Mutations in a nanobody directed at a SleB domain cell wall hydrolase

A proline, followed by a histidine and a phenylalanine, marked the loop at the centre of the site studied here, with helical residues on either side. The target was a cell wall hydrolase SleB domain-containing protein from Eubacteriales, possibly a single domain of it, and the binder was a nanobody. All structures were computed, and every change in binding reflects a model's assessment of the interface rather than a measurement.

Target sequence: MHLLAHVVYGEARGEDYIGKVAVAAVVLNRVKSPHFPNTIKEVIYQPGAFTCVDDGQINLKPDHEAYLAAADAILGKDPTKGCLFYMNPRTATSRWMRKRISADNATVIGNHVFVP

Starting nanobody: QVQLQESGGGLVQPGGSLRLSCAASGSISSIIKMGWYRQAPGKQRELVAAIGIDDSTYYADSVKGRFTISRDNAKNTVYLQMNSLKPEDTAVYYCTANALLLDEPYWGQGTQVTVSS

Numbering runs sequentially along each chain and follows no antibody scheme. At the start, binder Lys33 in CDR1 hydrogen-bonded to the backbone of target Val31, Ser33, Phe36 and Pro37, and also to target Asn38. The binder's CDR2 lay against target Pro34 and His35, while its CDR3 reached target Asn38 and the helical residues. Each trial mutated the parent, meaning the best design up to that point.

Trial 1 changed Ile32 to Arg and Lys33 to Arg in CDR1, and Leu101 to Phe and Asp103 to Phe in CDR3. With these mutations, predicted binding came out far weaker than for the parent, and the variant could not be placed reliably. Binder Ile32 had rested on target Val31 and Lys32, so an arginine there may have met a like charge. Arginine's broad tip might also fit poorly among the backbone oxygens that binder Lys33 had engaged. No single mutation could be blamed.

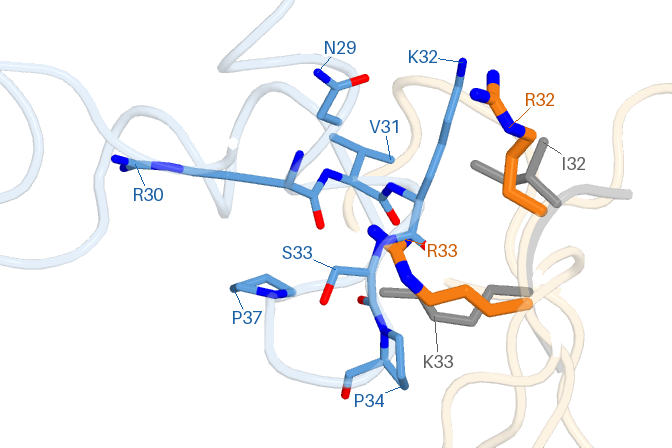
Lys33 to Arg and Ile32 to Arg overlaid on the parent's pose near target Val31 to Pro34, with old side chains gray, new ones orange and target residues blue. Throughout, dashed lines are the polar contacts of just the one model drawn; a bond that most other predictions lack is treated as absent in the text.

Trial 2 changed Ile28 to Thr and Ile32 to Val, both in CDR1. Under this variant, interaction with the target was predicted to be favoured, and it became the parent. Binder position 28 had no lasting contact in either form. The shorter valine still lay against target Lys32 but gave up the contact with target Val31. The contacts did not explain the gain, which could have come from either mutation.

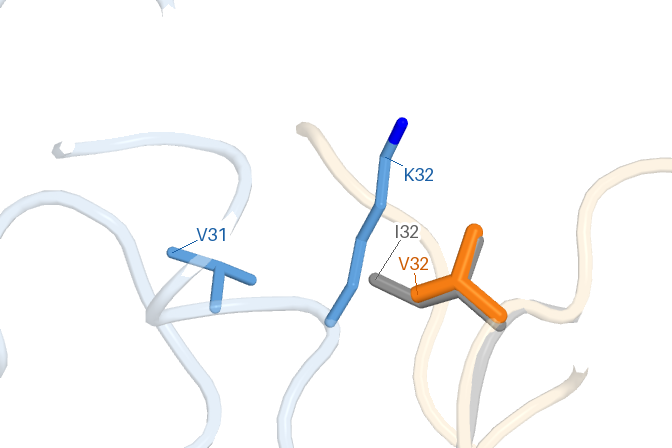
Ile32 to Val beside target Val31 and Lys32.

Trial 3 changed Gly52 to Asn in CDR2. For this mutation, the model expected binding to fall sharply and found no dependable pose. The glycine had only grazed target Lys32 and Pro34. Its value may have lain in having no side chain, which lets the target loop come close and allows backbone shapes that other residues adopt less easily.

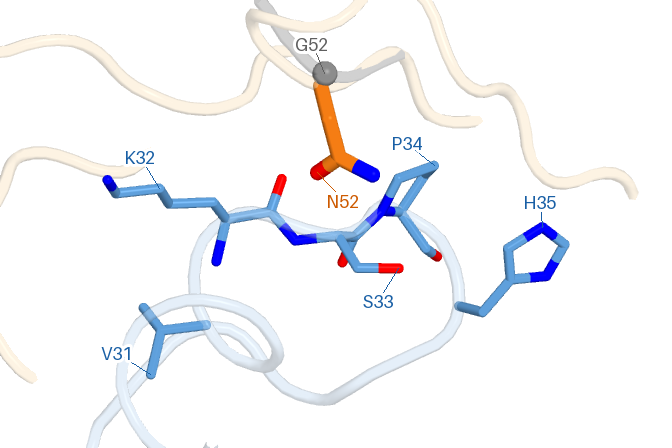
Gly52 to Asn overlaid on the parent's pose near target Val31 to His35.

Trial 4 changed Ile51 to Phe in CDR2. When it was introduced, the modelled complex was much weaker and its geometry uncertain. The isoleucine had made only marginal contact with target Pro34. This position usually faces the nanobody's core, so the larger ring may have disturbed CDR2 from within.

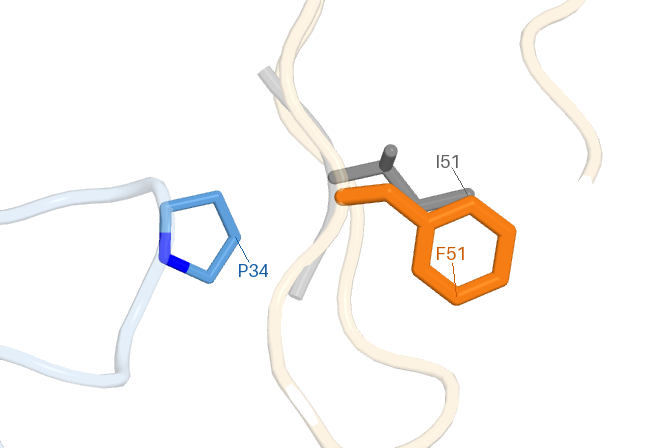
Ile51 to Phe near target Pro34.

Trial 5 changed Gly52 to Pro and Tyr58 to Phe in CDR2, and Leu100 to Phe and Asp103 to Trp in CDR3. So edited, the nanobody was predicted to bind far less strongly, with no credible placement. Binder Tyr58 had covered target Pro34 and His35, and binder Leu100 had nestled against target Leu28, Val31 and Lys32. The new rings may have crowded the interface, although losing the glycine could have sufficed, given trial 3.

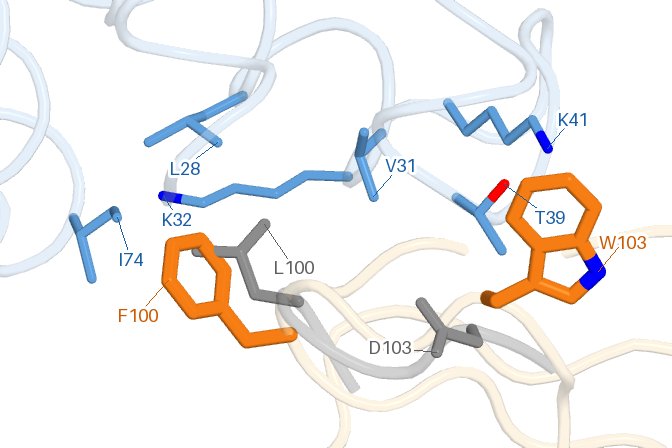
Leu100 to Phe and Asp103 to Trp overlaid on the parent's pose near target Leu28, Val31, Lys32 and Thr39.

Trial 6 changed Asn98 to His in CDR3. With histidine, computed binding came out far below the parent's, and no trustworthy pose emerged. The binder's asparagine had pressed against target Asn38 and hydrogen-bonded to its backbone. Histidine can also form hydrogen bonds, but its rigid ring was probably too bulky for this spot.

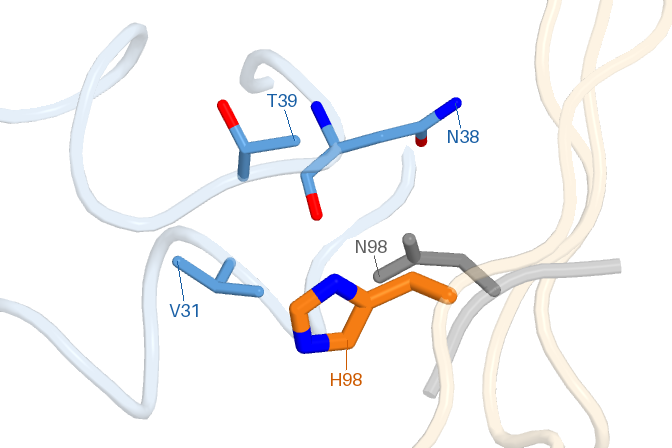
Asn98 to His beside target Val31, Asn38 and Thr39.

Trial 7 changed Asp103 to Tyr in CDR3. Under this variant, the predicted interaction was strongly disfavoured, and the nanobody's position was unresolved. The aspartate had only brushed target Thr39, too little to account for the loss. Its negative charge may have complemented nearby target Lys41, or it may have helped shape CDR3.

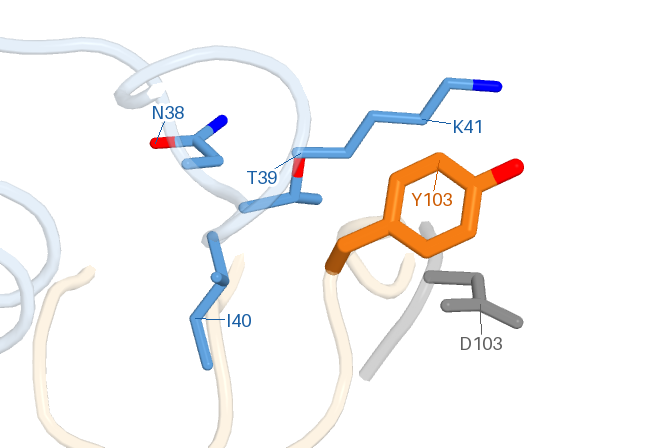
Asp103 to Tyr overlaid on the parent's pose near target Asn38 to Lys41.

Trial 8 changed Tyr58 to Gly in CDR2 and Leu101 to Ile in CDR3. For this pair, the model expected a steep fall in binding and gave no reliable complex. Glycine removed the ring that had lain on target Pro34 and His35, and aromatic rings generally stack well on proline. Isoleucine, which branches nearer the backbone, may also have fitted target Ile74 less well than leucine had.

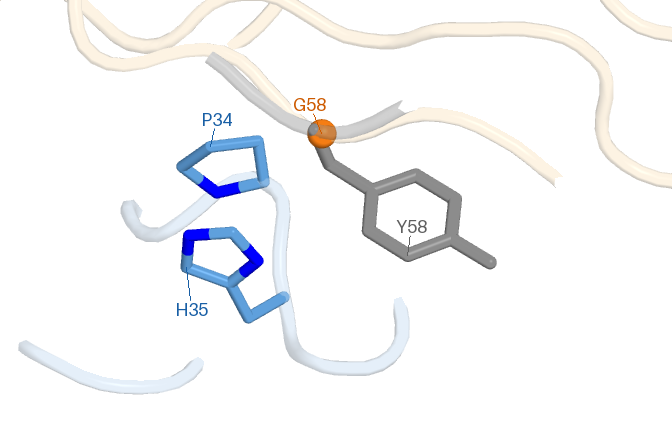
Tyr58 to Gly beside target Pro34 and His35.

Trial 9 changed Tyr58 to Leu and Leu101 to Val. When these were introduced, the predicted complex was much weaker and had no well-defined pose. Leucine lacks the flat face that tyrosine had offered target Pro34 and His35, and valine may have been too short to reach target Ile74. Hydrophobic character alone seemed insufficient at one or both positions.

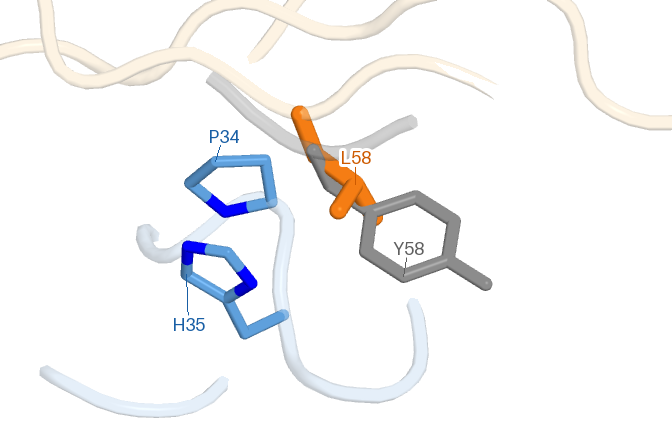
Tyr58 to Leu beside target Pro34 and His35.

Trial 10 changed Gly52 to Asp in CDR2 and Asp103 to Glu in CDR3. Edited this way, the nanobody was expected to bind far less strongly and could not be positioned with confidence. Both original residues had been at the fringe of contact. Glutamate preserved the charge near target Thr39, so the side chain added beside target Pro34 seemed the likelier cause, though the two were not separated.

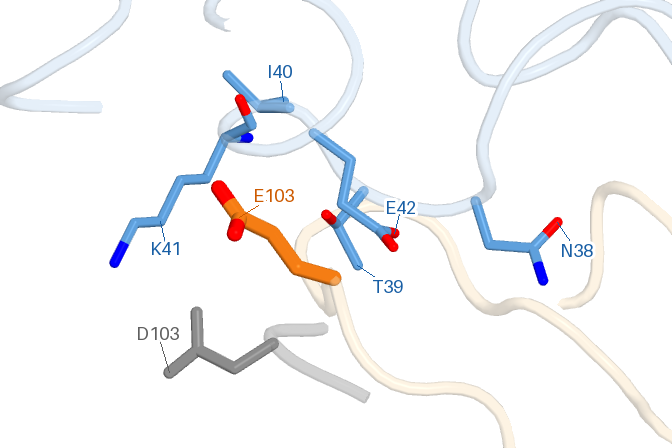
Asp103 to Glu overlaid on the parent's pose near target Asn38 to Glu42.

Trial 11 changed Pro105 to Asn in CDR3. With this mutation, modelled binding came out far weaker than for the parent, and the pose was uncertain. The proline had made only slight contact with target Asn38. Because proline restricts the backbone, it may have held CDR3 in a shape that the more flexible asparagine could not maintain.

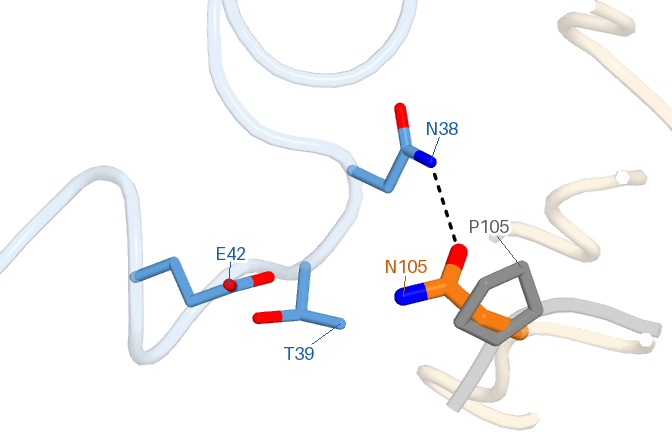
Pro105 to Asn near target Asn38, Thr39 and Glu42.

Trial 12 changed Asn98 to Thr in CDR3. Under this variant, the predicted interaction was strongly favoured, and it became the parent. Threonine kept the close contact with target Asn38, and a hydrogen bond to that residue's side chain replaced the one to its backbone. Together with the histidine result, this suggested that the position suited a compact polar residue, here offering a hydroxyl for bonding and a methyl for packing.

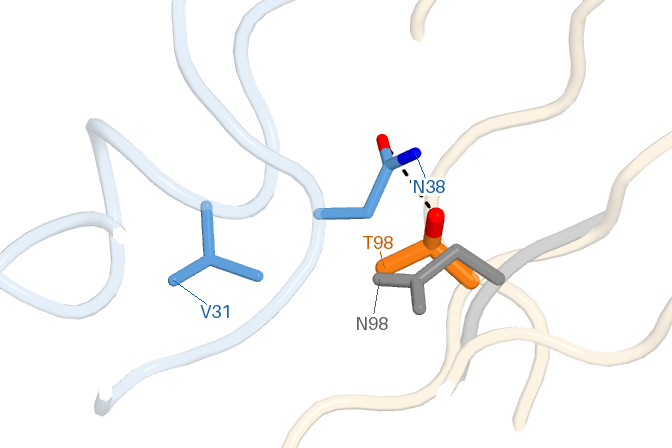
Asn98 to Thr beside target Val31 and Asn38.

Trial 13 changed Gly52 to Ala, Asp55 to Gly and Tyr58 to Ala in CDR2, and Thr98 to Asp in CDR3. For this set, the model expected binding to drop heavily and settled on no pose. Binder Asp55 had made no lasting contact. The other mutations filled space near target Pro34, removed the ring covering it and put a charge against target Asn38, and any of these could have been responsible.

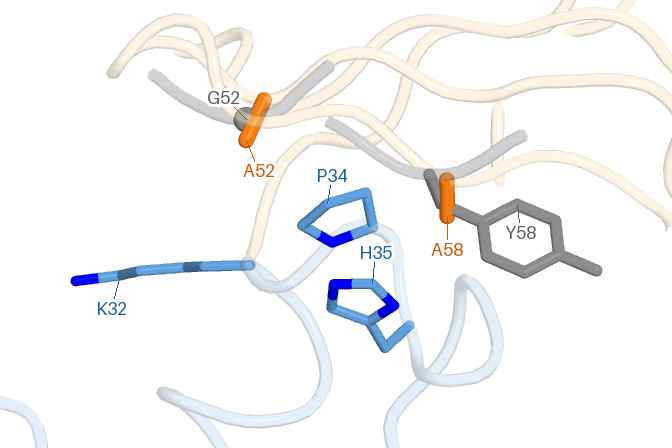
Tyr58 to Ala and Gly52 to Ala near target Lys32, Pro34 and His35.

Trial 14 changed Ser56 to Pro and Thr57 to Tyr in CDR2, and Leu101 to Ile and Leu102 to His in CDR3. When they were introduced, the computed complex was much weaker and poorly defined. Binder Ser56 had lain on target Pro34, and the backbone of binder Thr57 had hydrogen-bonded to target His35, an arrangement that a new proline could have distorted. The CDR3 mutations, at residues touching target Ile74 and grazing target Thr39, may also have contributed.

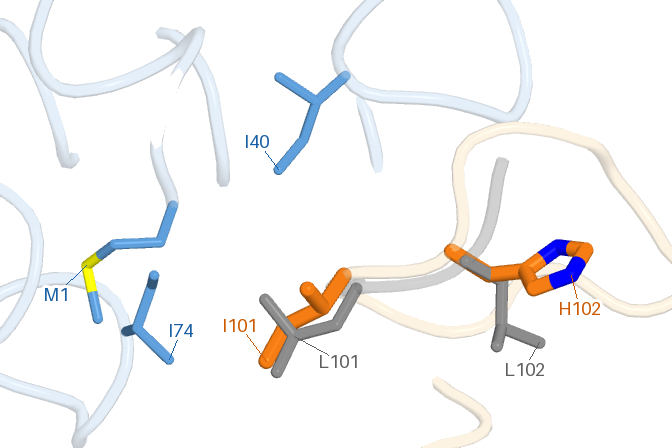
Leu101 to Ile and Leu102 to His near target Met1, Ile40 and Ile74.

Trial 15 changed Ile51 to Thr and Tyr58 to Leu in CDR2, and Leu100 to Ile and Leu101 to Phe in CDR3. With these edits, the nanobody was predicted to bind far less strongly, and no convincing pose remained. In the parent, binder Leu100 had rested on target Val31 and Lys32, and binder Leu101 on target Ile74. Both were reshaped while the ring over target Pro34 was lost, so the cause could not be localised.

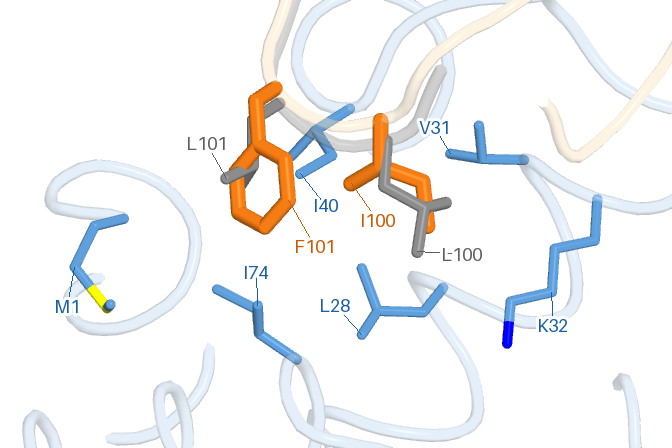
Leu100 to Ile and Leu101 to Phe near target Leu28, Val31, Lys32 and Ile74.

Trial 16 changed Leu102 to Tyr and Asp103 to Tyr in CDR3. With both tyrosines, predicted binding came out far weaker than for the parent, although a pose was retained. Like the residues they replaced, they only skimmed target Thr39, so the added bulk gained no packing. The contacts left the loss unexplained, but it agreed with the result for Asp103 to Tyr alone.

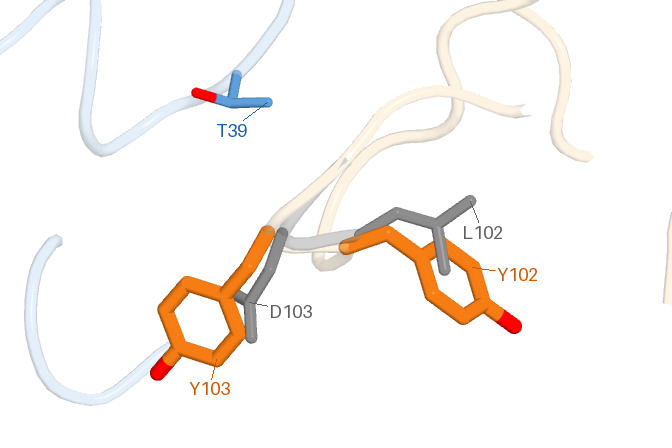
Asp103 to Tyr and Leu102 to Tyr near target Thr39.

Trial 17 changed Ser30 to Gly in CDR1, Ile53 to Asn and Asp55 to Gly in CDR2, and Ala99 to Tyr in CDR3. Under this variant, interaction was predicted to be favoured, and all four mutations were kept. None of these positions had held a lasting contact, and afterwards only binder Tyr99 came even faintly into touch with target Asn38. An indirect effect on loop shape was plausible, but no single mutation could be credited.

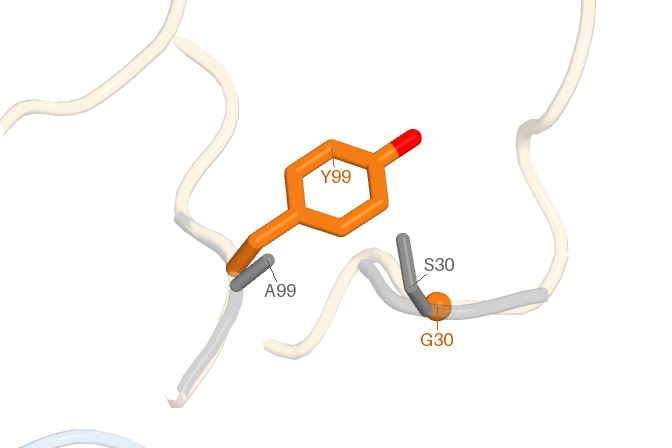
Ala99 to Tyr and Ser30 to Gly, with no target residue near enough to be drawn.

The design from trial 17 was the best overall, with a confidently modelled interface and predicted binding far stronger than at the start. It carried Ile28 to Thr, Ser30 to Gly, Ile32 to Val, Ile53 to Asn, Asp55 to Gly, Asn98 to Thr and Ala99 to Tyr.

Final nanobody: QVQLQESGGGLVQPGGSLRLSCAASGSTSGIVKMGWYRQAPGKQRELVAAIGNDGSTYYADSVKGRFTISRDNAKNTVYLQMNSLKPEDTAVYYCTATYLLLDEPYWGQGTQVTVSS

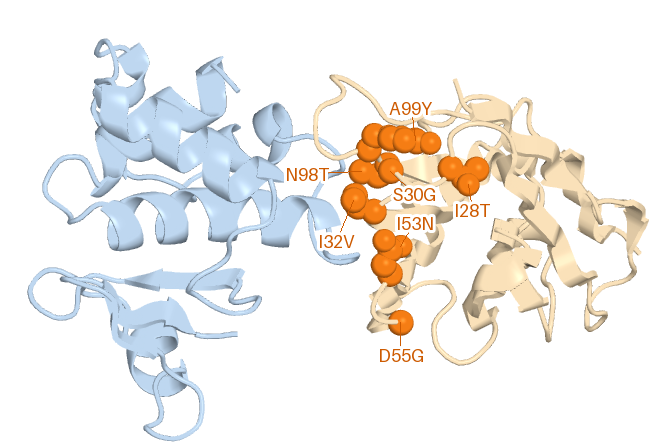
The whole final complex, with the target pale blue, the binder pale orange and side chains that differ from the start as orange spheres.

On this target, the predictions favoured a binder that gripped the loop around target Pro34 and Asn38. Binder Lys33 bonded to the loop's backbone, while target Asn38 was held by hydrogen bonds from binder Lys33, framework Tyr37 and a small polar Thr98, with binder Pro105 packed alongside. Binder Ala50, Ser56 and aromatic Tyr58 enclosed target Pro34, and the backbone of binder Thr57 bonded to target His35. On the helices, medium-sized aliphatic side chains served: binder Val32 on target Lys32, binder Leu100 on target Leu28, Val31 and Lys32, and binder Leu101 on target Ile74. The case for keeping binder Lys33, Tyr58 and these leucines rested on their contacts and on combined mutations only.

The predictions also favoured keeping binder Ile51, Gly52, Asp103 and Pro105, even though their contacts were faint when they were mutated. The changes to avoid were a side chain at binder position 52, an aromatic ring at 51, 98 or 103, and loss of the proline at 105.